Computed mutational analysis of an antibody Fv against a Flammeovirga pectinis acyltransferase

The target was an acyltransferase from Flammeovirga pectinis. Its binding site posed a mixed chemical problem: an exposed tryptophan and a few aliphatic side chains lay among histidines, lysines, asparagines and glycines, so a binder had to bury apolar surface while satisfying polar and positively charged groups. The structures and outcomes below were all computed: a structure prediction model's interface score, not an assay, decided how each mutant was judged.

Target sequence, possibly one domain of the protein: MYISMFLKEEKQKFIGIGSIIVSREYISIGKGTHVAEYTVIRDQDHLISDLNKFHTKPIIIKENVWICNKVSILKGTTINSNSILGAHAVVNKDIPANSLAVGIPVEIK
Starting antibody, heavy-chain and light-chain variable domains: VH: QVQLQESGPGLVKPSETLSLTCAVSGHSISNFALDGWIRQPPGRGLEWIGSIFNRGLTFTNPSLKSRATISVDTSKNQFSLKLNSVTAADTAVYYCARGGVGGFWFLYWGQGTLVTVSS VL: DIQLTQSPSFLSASVGDRVTIICRASQGIFDTLAWYQQKPGKAPKLLIYAADNLQSGVPSRFSGSGSGTEFTLTISSLQPEDFATYYCQQALDIDVTFGQGTKVEIK

Structure prediction before any mutation:
């Protein structure tokens, strides 16, 4: 599913062109968060034991998060308020508030 | 259109502190800002000094050995550079710049200001 | 830190020529590379971001390619206004680094 939304107000979510959000359980995106282009947010992964089935864990993206281009946000992660995710980052763990995370997999800077 | 303008003294004495301010004007299409300082010694290449996110998270070039301090005043739409203990090697054109939203590249640039370090 | 080496450091070409500039990174940076043009006495101008994305308002004769450790800026048909110095910049990490620059002179 491809979603593109315009800001109506300063606190609206922003999802850039080509970004993909695939929810099988639960994904939330807080107010003021900006998702730049070609980012993937998926709350599921295939079960290794049965590729027709999924393991799901919620993704929580809090307020005022800045997500750069081509970020991958994996299942079961919480991205806390005011954090920044650098381009091409692969987010496989919780990100503290007010921090910068970059790399594959991410490291907190 | 976002516009940046550097201001500050063009001449600084050795061992003193170089101080610059960048005024940002124009319409911002994003609530997020990555603001940076880049310098260029005469006839030389570009050197990143440091960057600040508009919420105050700051990073500086390790080669400057913590001599650089960058701050932001969001109420004035300004950000600043202080570079301590300057020498002739710090003579350069200093640019302020603002990034785009997709990554850590700089989309908008000031015109640059020459700072000369001389007795 | 990530070092960027441009080649050539200097080139001379005629109007209409195809010009190719290479930037090599000391480690893999995926596509997190930008190209800038700087004319004498002017600030740098962003041309290409994320290796191959043309910035709005930049002429289509400019293109970028590459990933990993080797990147290319191409000017398909050099124009008189393309006389400038070109810089690459890595954007994988917040610790931004620039290549040393490539000066393009018109014959």
């Amino acid at each position: 599913m491809y979603i593109s939304m315009f800001l109506k107000e300063e606190k609206q979510k922003f999802i850039g062109i080509g970004s993909i959000i695939v929810s099988r359980e639960y994904i939330s995106i807080g107010k003021g968060t900006h998702v730049a282009e070609y980012t993937v947010i998926r709350d599921q992964d295939h079960l290794i034991s049965d590729l027709n089935k999924f393991h799901t864990k919620p993704i929580i993206i809090k307020e005022n998060v800045w997500i750069c281009n081509k970020v991958s946000i994996l299942k079961g992660t919480t991205i806390n308020s005011n954090s920044i995710l650098g381009a091409h980052a692969v987010v496989n763990k919780d990100i503290p508030a007010n921090s910068l995370a970059v790399g594959i997999p991410v490291e907190i800077k | 259109q976002v516009q940046l303008q550097e201001s500050g003294p063009g001449l600084v004495k050795p061992s003193e502190t170089l101080s610059l301010t960048c005024a940002v004007s124009g319409h911002s299409i994003s609530n997020f800002a990555l603001d940076g300082w880049i310098r260029q010694p005469p006839g030389r290449g570009l050197e990143w000094i440091g960057s600040i996110f508009n919420r105050g998270l700051t990073f500086t070039n390790p080669s400057l050995k913590s001599r650089a301090t960058i701050s932001v005043d969001t109420s004035k739409n300004q950000f600043s550079l202080k570079l301590n203990s300057v020498t002739a090697a710090d003579t350069a054109v200093y640019y302020c710049a603002r990034g785009g939203v997709g990554g850590f590249w700089f989309l908008y640039w000031g015109q640059g200001t020459l700072v000369t370090v001389s007795s | 830190d990530i070092q960027l080496t441009q080649s050539p450091s200097f080139l001379s070409a005629s109007v209409g020529d195809r010009v190719t500039i290479i930037c090599r990174a000391s480690q893999g940076i995926f596509d997190t590379l930008a190209w800038y043009q700087q004319k004498p006495g002017k600030a740098p101008k962003l041309l290409i971001y994320a290796a191959d994305n043309l910035q709005s308002g930049v002429p289509s004769r400019f293109s970028g390619s590459g990933s990993g450790t080797e990147f290319t800026l191409t000017i398909s048909s050099l124009q008189p206004e393309d006389f400038a110095t070109y810089y690459c910049q890595q954007a994988l990490d917040i610790d931004v680094t620039f290549g040393q620059g490539t000066k393009v002179e018109i014959k």

Residues were numbered sequentially along each chain. In the starting model, heavy-chain F32, L34 and F53 packed against target W66, heavy-chain L57 and F59 covered target L100, and the heavy-chain CDR-H3 backbone bonded to target W66 and N69. Light-chain D31 and D93 formed salt bridges with target K70 and K109. This antibody was the first parent.

1. Heavy-chain F32R and F59Q with light-chain F30Y were predicted to weaken binding to the target, and the parent was retained. F32 (CDR-H1) had packed on target H34, N64, V65 and W66, F59 (CDR-H2) on L100 and K109, and light-chain F30 (CDR-L1) on H88 and I104. The model did not place the new side chains reliably. Loss of the large apolar side chain at 59, beside L100, may have contributed.

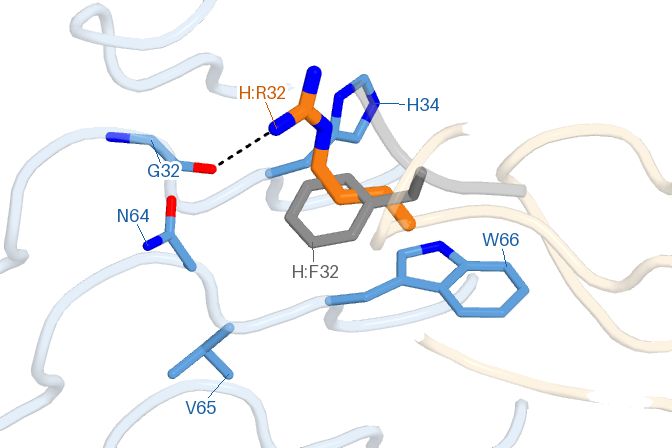
Close-up of heavy-chain F32R, with the old side chain gray, the new one orange, and target residues G32, H34, N64, V65 and W66 blue. Only one of the repeated predictions is pictured each time, with dashes for its possible hydrogen bonds; some don't hold up in repeat predictions, and the text doesn't count them.

2. With heavy-chain I29L and light-chain F30Y and T32I in place, binding was predicted to be much weaker than for the parent, which was kept. Heavy-chain I29 (CDR-H1) had made no steady contact, light-chain F30 had packed on target H88 and I104, and light-chain T32 (CDR-L1) had only grazed A87 and H88. The new positions were too uncertain to interpret. Isoleucine at 32 offered no hydrogen-bonding group to polar H88, a possible disadvantage.

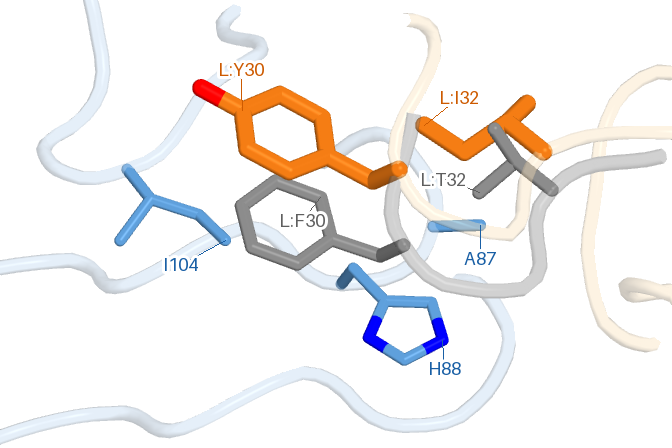
Close-up of light-chain F30Y and T32I with target residues A87, H88 and I104.

3. Heavy-chain G100V, V101L and G102S: predicted binding deteriorated versus the parent, which stayed in place. All three sat in CDR-H3. G100 had lightly touched target W66, V101 had packed on H34 while its backbone bonded to W66, and G102 had paired backbone to backbone with N69. No dependable arrangement emerged for the replacements. The bulk added at 100 and 101 may have crowded this close contact, but the three effects could not be separated.

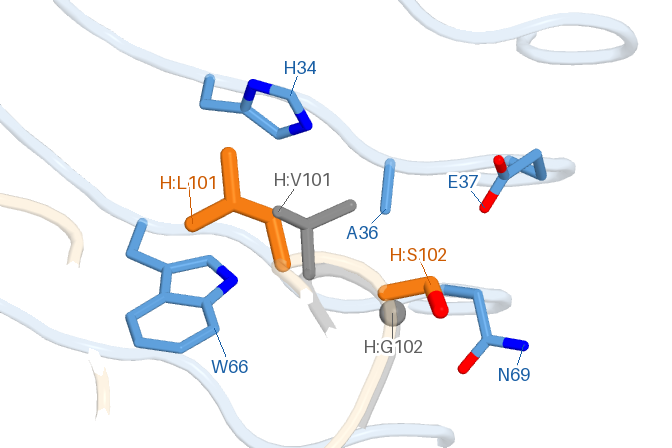
Close-up of heavy-chain V101L and G102S with target residues H34, A36, E37, W66 and N69.

4. Once heavy-chain F32W and light-chain D31S and D93W were made, the modelled interaction with the target was severely undermined, so the parent was unchanged. F32 had packed on target H34, N64, V65 and W66. Light-chain D31 (CDR-L1) had bridged K70 and bonded to H88, and D93 (CDR-L3) had bridged K109. The mutant's contacts could not be read with confidence. Removing two negative charges that faced lysines was a plausible cause, although the tryptophan changed at the same time.

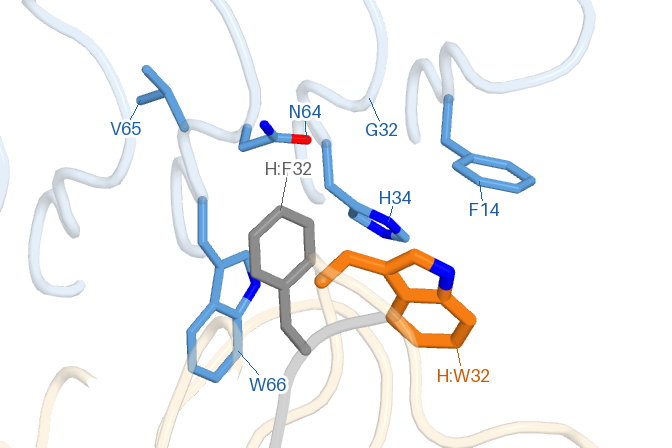
Close-up of heavy-chain F32W with target residues F14, G32, H34, N64, V65 and W66.

5. For the mutant carrying heavy-chain F32H and V101S and light-chain T32E, binding was expected to increase relative to the parent, and it became the new parent. H32 still packed on target H34 and W66, and it added a side-chain hydrogen bond to the G32 backbone and a backbone bond to W66. S101 kept the contacts of V101. Light-chain E32 packed on A87 and H88 and bonded to H88. Elsewhere, heavy-chain R55 released N82 while N54 bonded to it. The added polar contacts may have helped, without showing which mutation mattered most.

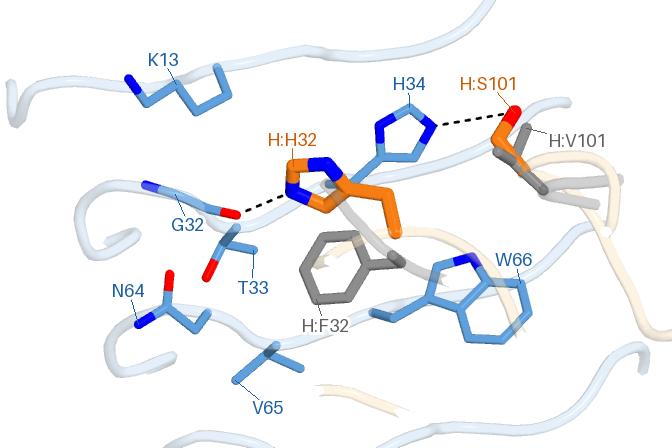
Close-up of heavy-chain F32H and V101S with target residues K13, G32, T33, H34, N64, V65 and W66.

6. Heavy-chain L57I and G102V with light-chain E32D were predicted to weaken binding to the target strongly, and the parent was retained. L57 (CDR-H2) had packed on target I84, N98 and S99, G102 had held its backbone pairing with N69, and light-chain E32 had bonded to H88. The replacements had no trustworthy placement. Aspartate keeps glutamate's charge but is shorter, so it may have reached H88 less well; the other two mutations remained equally possible causes.

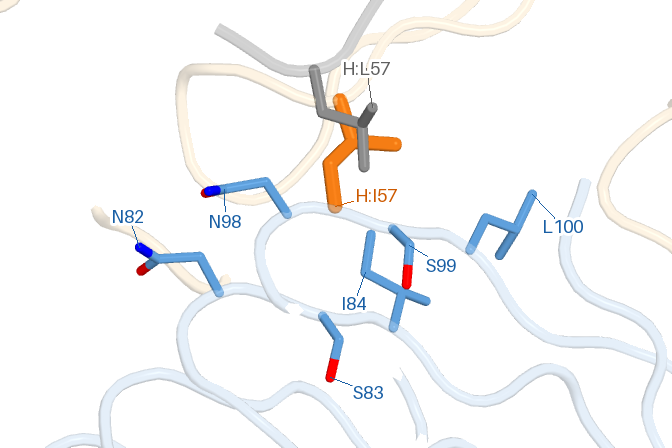
Close-up of heavy-chain L57I with target residues N82, S83, I84, N98, S99 and L100.

7. With heavy-chain S30I and L57M and light-chain V96A in place, binding was predicted to be stronger than for the parent, and this mutant replaced it. M57 packed on the same target residues as L57: I84, N98 and S99. Neither position 30 (CDR-H1) nor light-chain position 96 (CDR-L3) had a steady contact before or after. Heavy-chain F104 gained packing on C68, while light-chain D93 lost its salt bridge with K109. These mixed changes did not clearly explain the gain.

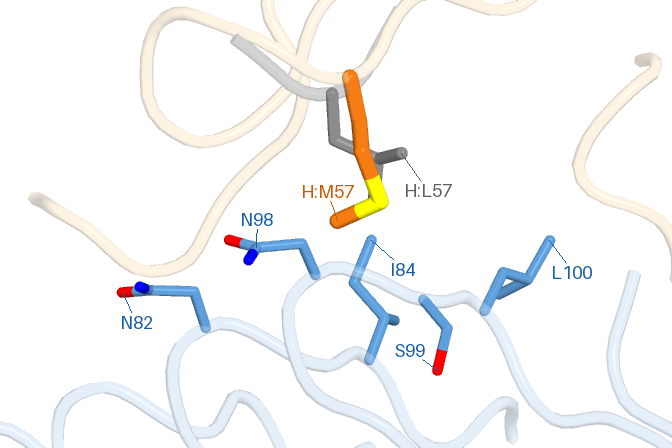
Close-up of heavy-chain L57M with target residues N82, I84, N98, S99 and L100.

8. Heavy-chain L34D and G102W with light-chain F30T: predicted binding deteriorated sharply versus the parent, which was kept. L34 (CDR-H1) had packed on target W66, G102 had paired through its backbone with N69, and light-chain F30 had packed on H88 and I104. The model gave no clear view of the new contacts. Aspartate put a charge where an apolar side chain had met W66, one likely contributor among three.

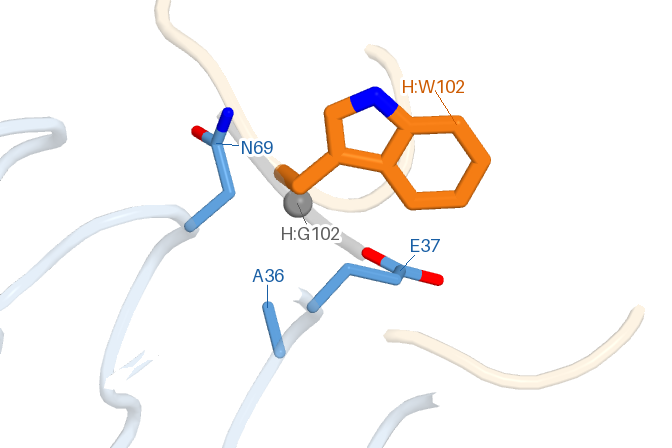
Close-up of heavy-chain G102W with target residues A36, E37 and N69.

9. Once heavy-chain G102Y and light-chain I94F were made, the modelled interaction with the target was badly undermined, and the parent stood. G102 had again supplied the backbone pairing with target N69, and light-chain I94 (CDR-L3) had packed on L100. Neither new aromatic ring was located convincingly. A large side chain at 102 may have disturbed the close approach to N69, but I94F could equally have been responsible.

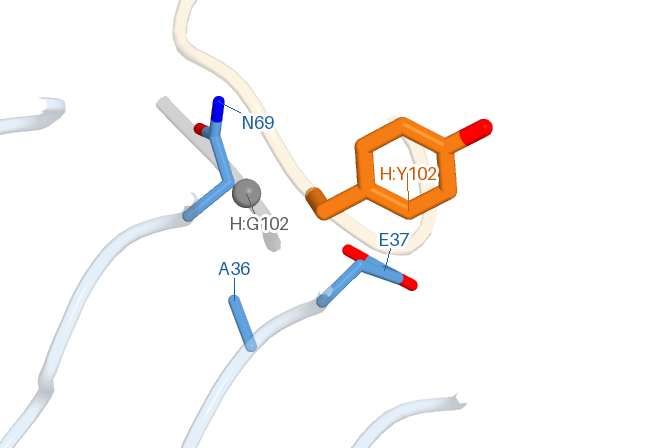
Close-up of heavy-chain G102Y with target residues A36, E37 and N69.

10. For the mutant with heavy-chain G102S and G103S, binding was expected to increase relative to the parent, and it was carried forward. S102 kept the backbone pairing with target N69, gained another bond from its backbone to that residue and packed on it. S103 (CDR-H3) made only slight contacts, now reaching N69 and A87 as well as W66 and C68. Elsewhere, heavy-chain S101 bonded to H34, light-chain E32 to N69, and light-chain D93 regained its bridge to K109. Serine's small, polar side chain plausibly suited this tight, polar spot.

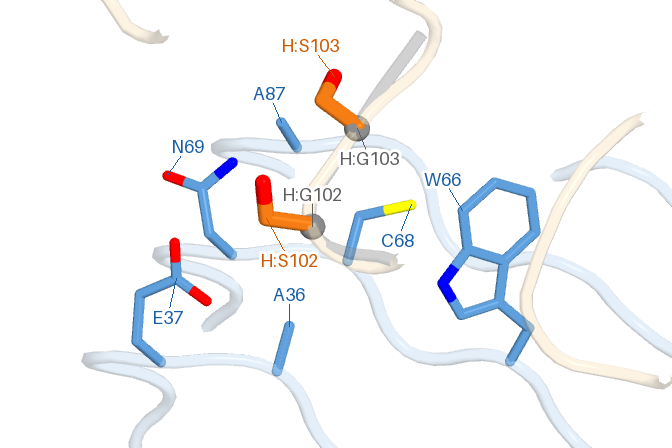
Close-up of heavy-chain G102S and G103S with target residues A36, E37, W66, C68, N69 and A87.

11. Heavy-chain F59V and S101V with light-chain D95E were predicted to weaken binding to the target greatly, and the parent was retained. V59 kept only a slight touch on target L100, where F59 had packed on I84 and L100. V101 still packed on H34 and kept its backbone bond to W66, but lost the side-chain bond to H34, which valine cannot form. Light-chain E95 (CDR-L3) lost a faint contact with K109. Heavy-chain N31 also lost its bonds to G32 and N64, so several losses coincided.

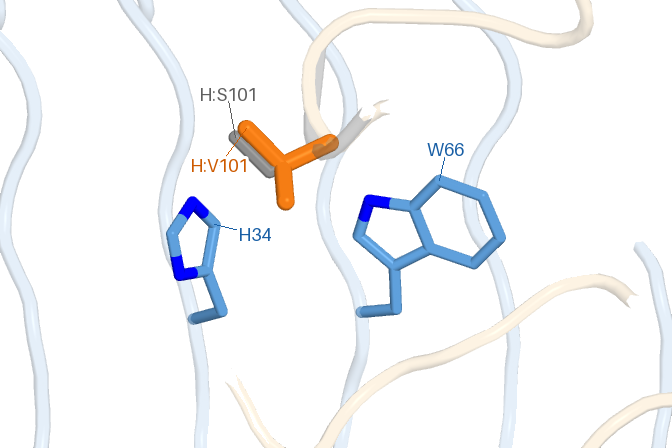
Close-up of heavy-chain S101V with target residues H34 and W66.

12. With heavy-chain L34G and M57W in place, binding was predicted to be far weaker than for the parent, which remained. G34 only brushed target W66, whereas L34 had packed on it. W57 kept the contacts with I84, N98 and S99 and added L100, and R55 gained a bond to N82, but F59 lost I84. Since glycine has no side chain to cover W66, the change at 34 may have outweighed the extra contacts, though W57 was not tested alone.

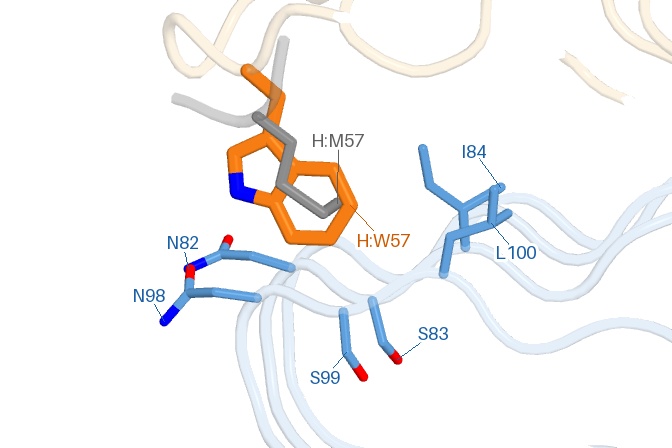
Close-up of heavy-chain M57W with target residues N82, S83, I84, N98, S99 and L100.

13. Heavy-chain H32R and S103N with light-chain F30Y: predicted binding deteriorated markedly versus the parent, which was not replaced. R32 bonded to the target G32 backbone and packed on G32, giving up H32's packing on H34 and W66. N103 and light-chain Y30 kept the contacts of the residues they replaced. Nearby, heavy-chain N31 lost its bond to N64, S101 its bond to H34 and S102 its packing on N69. Arginine's larger, charged side chain may have suited this spot poorly.

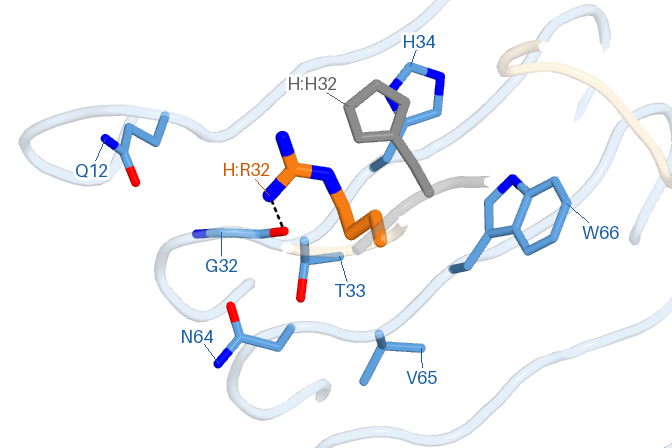
Close-up of heavy-chain H32R with target residues Q12, G32, T33, H34, N64, V65 and W66.

14. Once heavy-chain H32T and light-chain F30Q and E32Q were made, the modelled interaction with the target was preserved about as in the parent, which was kept. T32 packed on target H34 and its backbone bonded to W66. Light-chain Q30 kept H88 but lost I104, and Q32 kept its bond to N69 but lost the one to H88. Heavy-chain S102 exchanged packing on N69 for a side-chain bond. Small gains and losses appeared to offset one another.

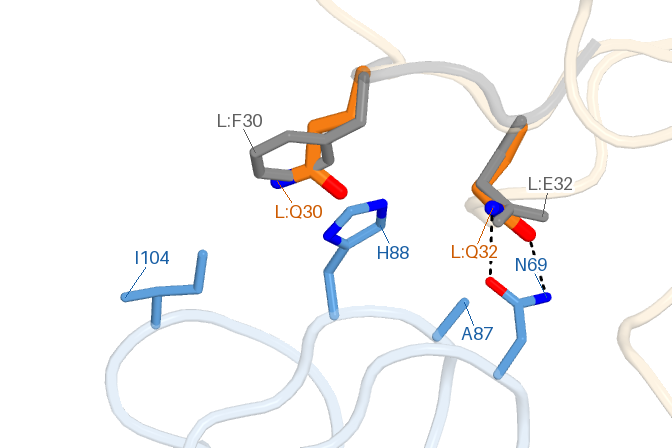
Close-up of light-chain E32Q and F30Q with target residues N69, A87, H88 and I104.

15. For the mutant with heavy-chain S103G and light-chain F30W, binding was expected to decrease relative to the parent, which was retained. Light-chain W30 still packed on target H88 and I104, and G103 lost only a slight touch on A87. Heavy-chain F104 gained packing on G86, while S102 lost its packing on N69. These modest changes did not settle the cause.

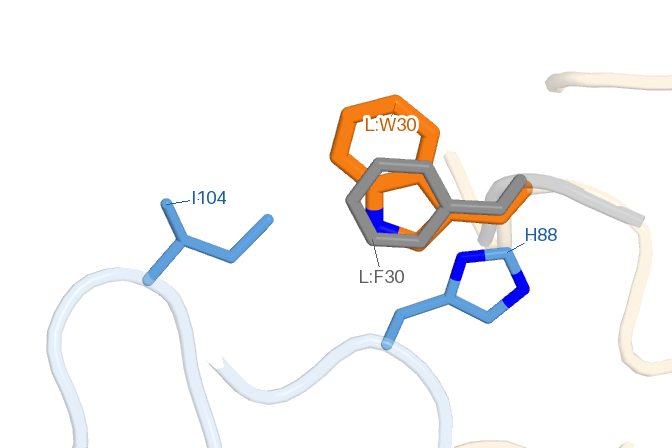
Close-up of light-chain F30W with target residues H88 and I104.

16. Heavy-chain S101N and light-chain E32P were predicted to weaken binding to the target severely, and the parent stayed as it was. N101 kept its packing on target H34 and its backbone bond to W66 but lost the side-chain bond to H34. Light-chain P32 packed only on H88, without the bonds to N69 and H88; proline's side chain cannot form them. One S102 backbone bond to N69 and the light-chain D93 bridge to K109 also disappeared.

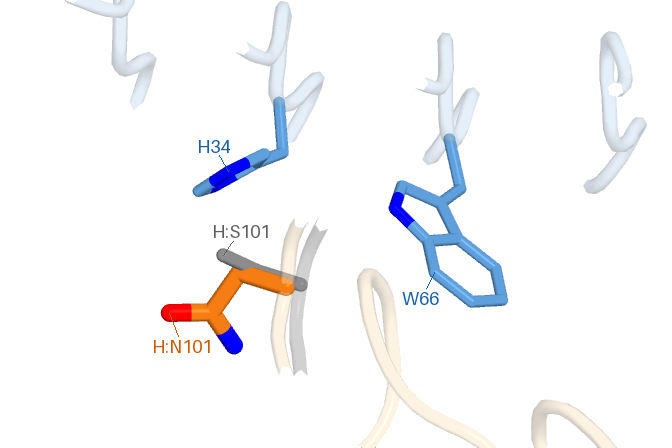
Close-up of heavy-chain S101N with target residues H34 and W66.

The best design overall was the mutant from paragraph 10. It combined heavy-chain S30I, F32H, L57M, V101S, G102S and G103S with light-chain T32E and V96A, and its predicted binding was far stronger than that of the starting antibody.

Final antibody, heavy-chain and light-chain variable domains: VH: QVQLQESGPGLVKPSETLSLTCAVSGHSIINHALDGWIRQPPGRGLEWIGSIFNRGMTFTNPSLKSRATISVDTSKNQFSLKLNSVTAADTAVYYCARGGSSSFWFLYWGQGTLVTVSS VL: DIQLTQSPSFLSASVGDRVTIICRASQGIFDELAWYQQKPGKAPKLLIYAADNLQSGVPSRFSGSGSGTEFTLTISSLQPEDFATYYCQQALDIDATFGQGTKVEIK

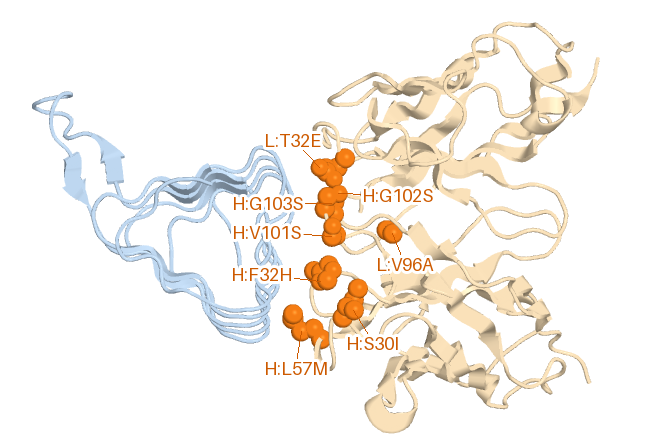
The whole final complex, with the target pale blue, the binder pale orange, and side chains that differ from the start shown as orange spheres.

The predictions favored a binder that covered the target's apolar patches and met its polar groups with small or well-matched side chains. Around target W66, I84 and L100, they favored keeping heavy-chain L34 and F59, since every replacement tried there fell in a losing mutant. Methionine suited position 57, whereas mutants with isoleucine or tryptophan lost. At heavy-chain 32, histidine was favored and threonine appeared tolerable; arginine lost twice.

In CDR-H3, serine at 101 and 102 was the favored choice beside H34, W66 and N69. Valine, tryptophan and tyrosine at 102 all coincided with large predicted losses, so bulk there is best avoided, although none was tested alone. On the light chain, glutamate at 32 was favored and glutamine seemed acceptable, while isoleucine, aspartate and proline accompanied losses. Aspartates at 31 and 93 matched target K70 and K109, yet the gain in paragraph 7 came without the K109 bridge, so that contact seemed helpful rather than essential. Light-chain F30 was the safest choice at its position, but the glutamine result left its importance uncertain.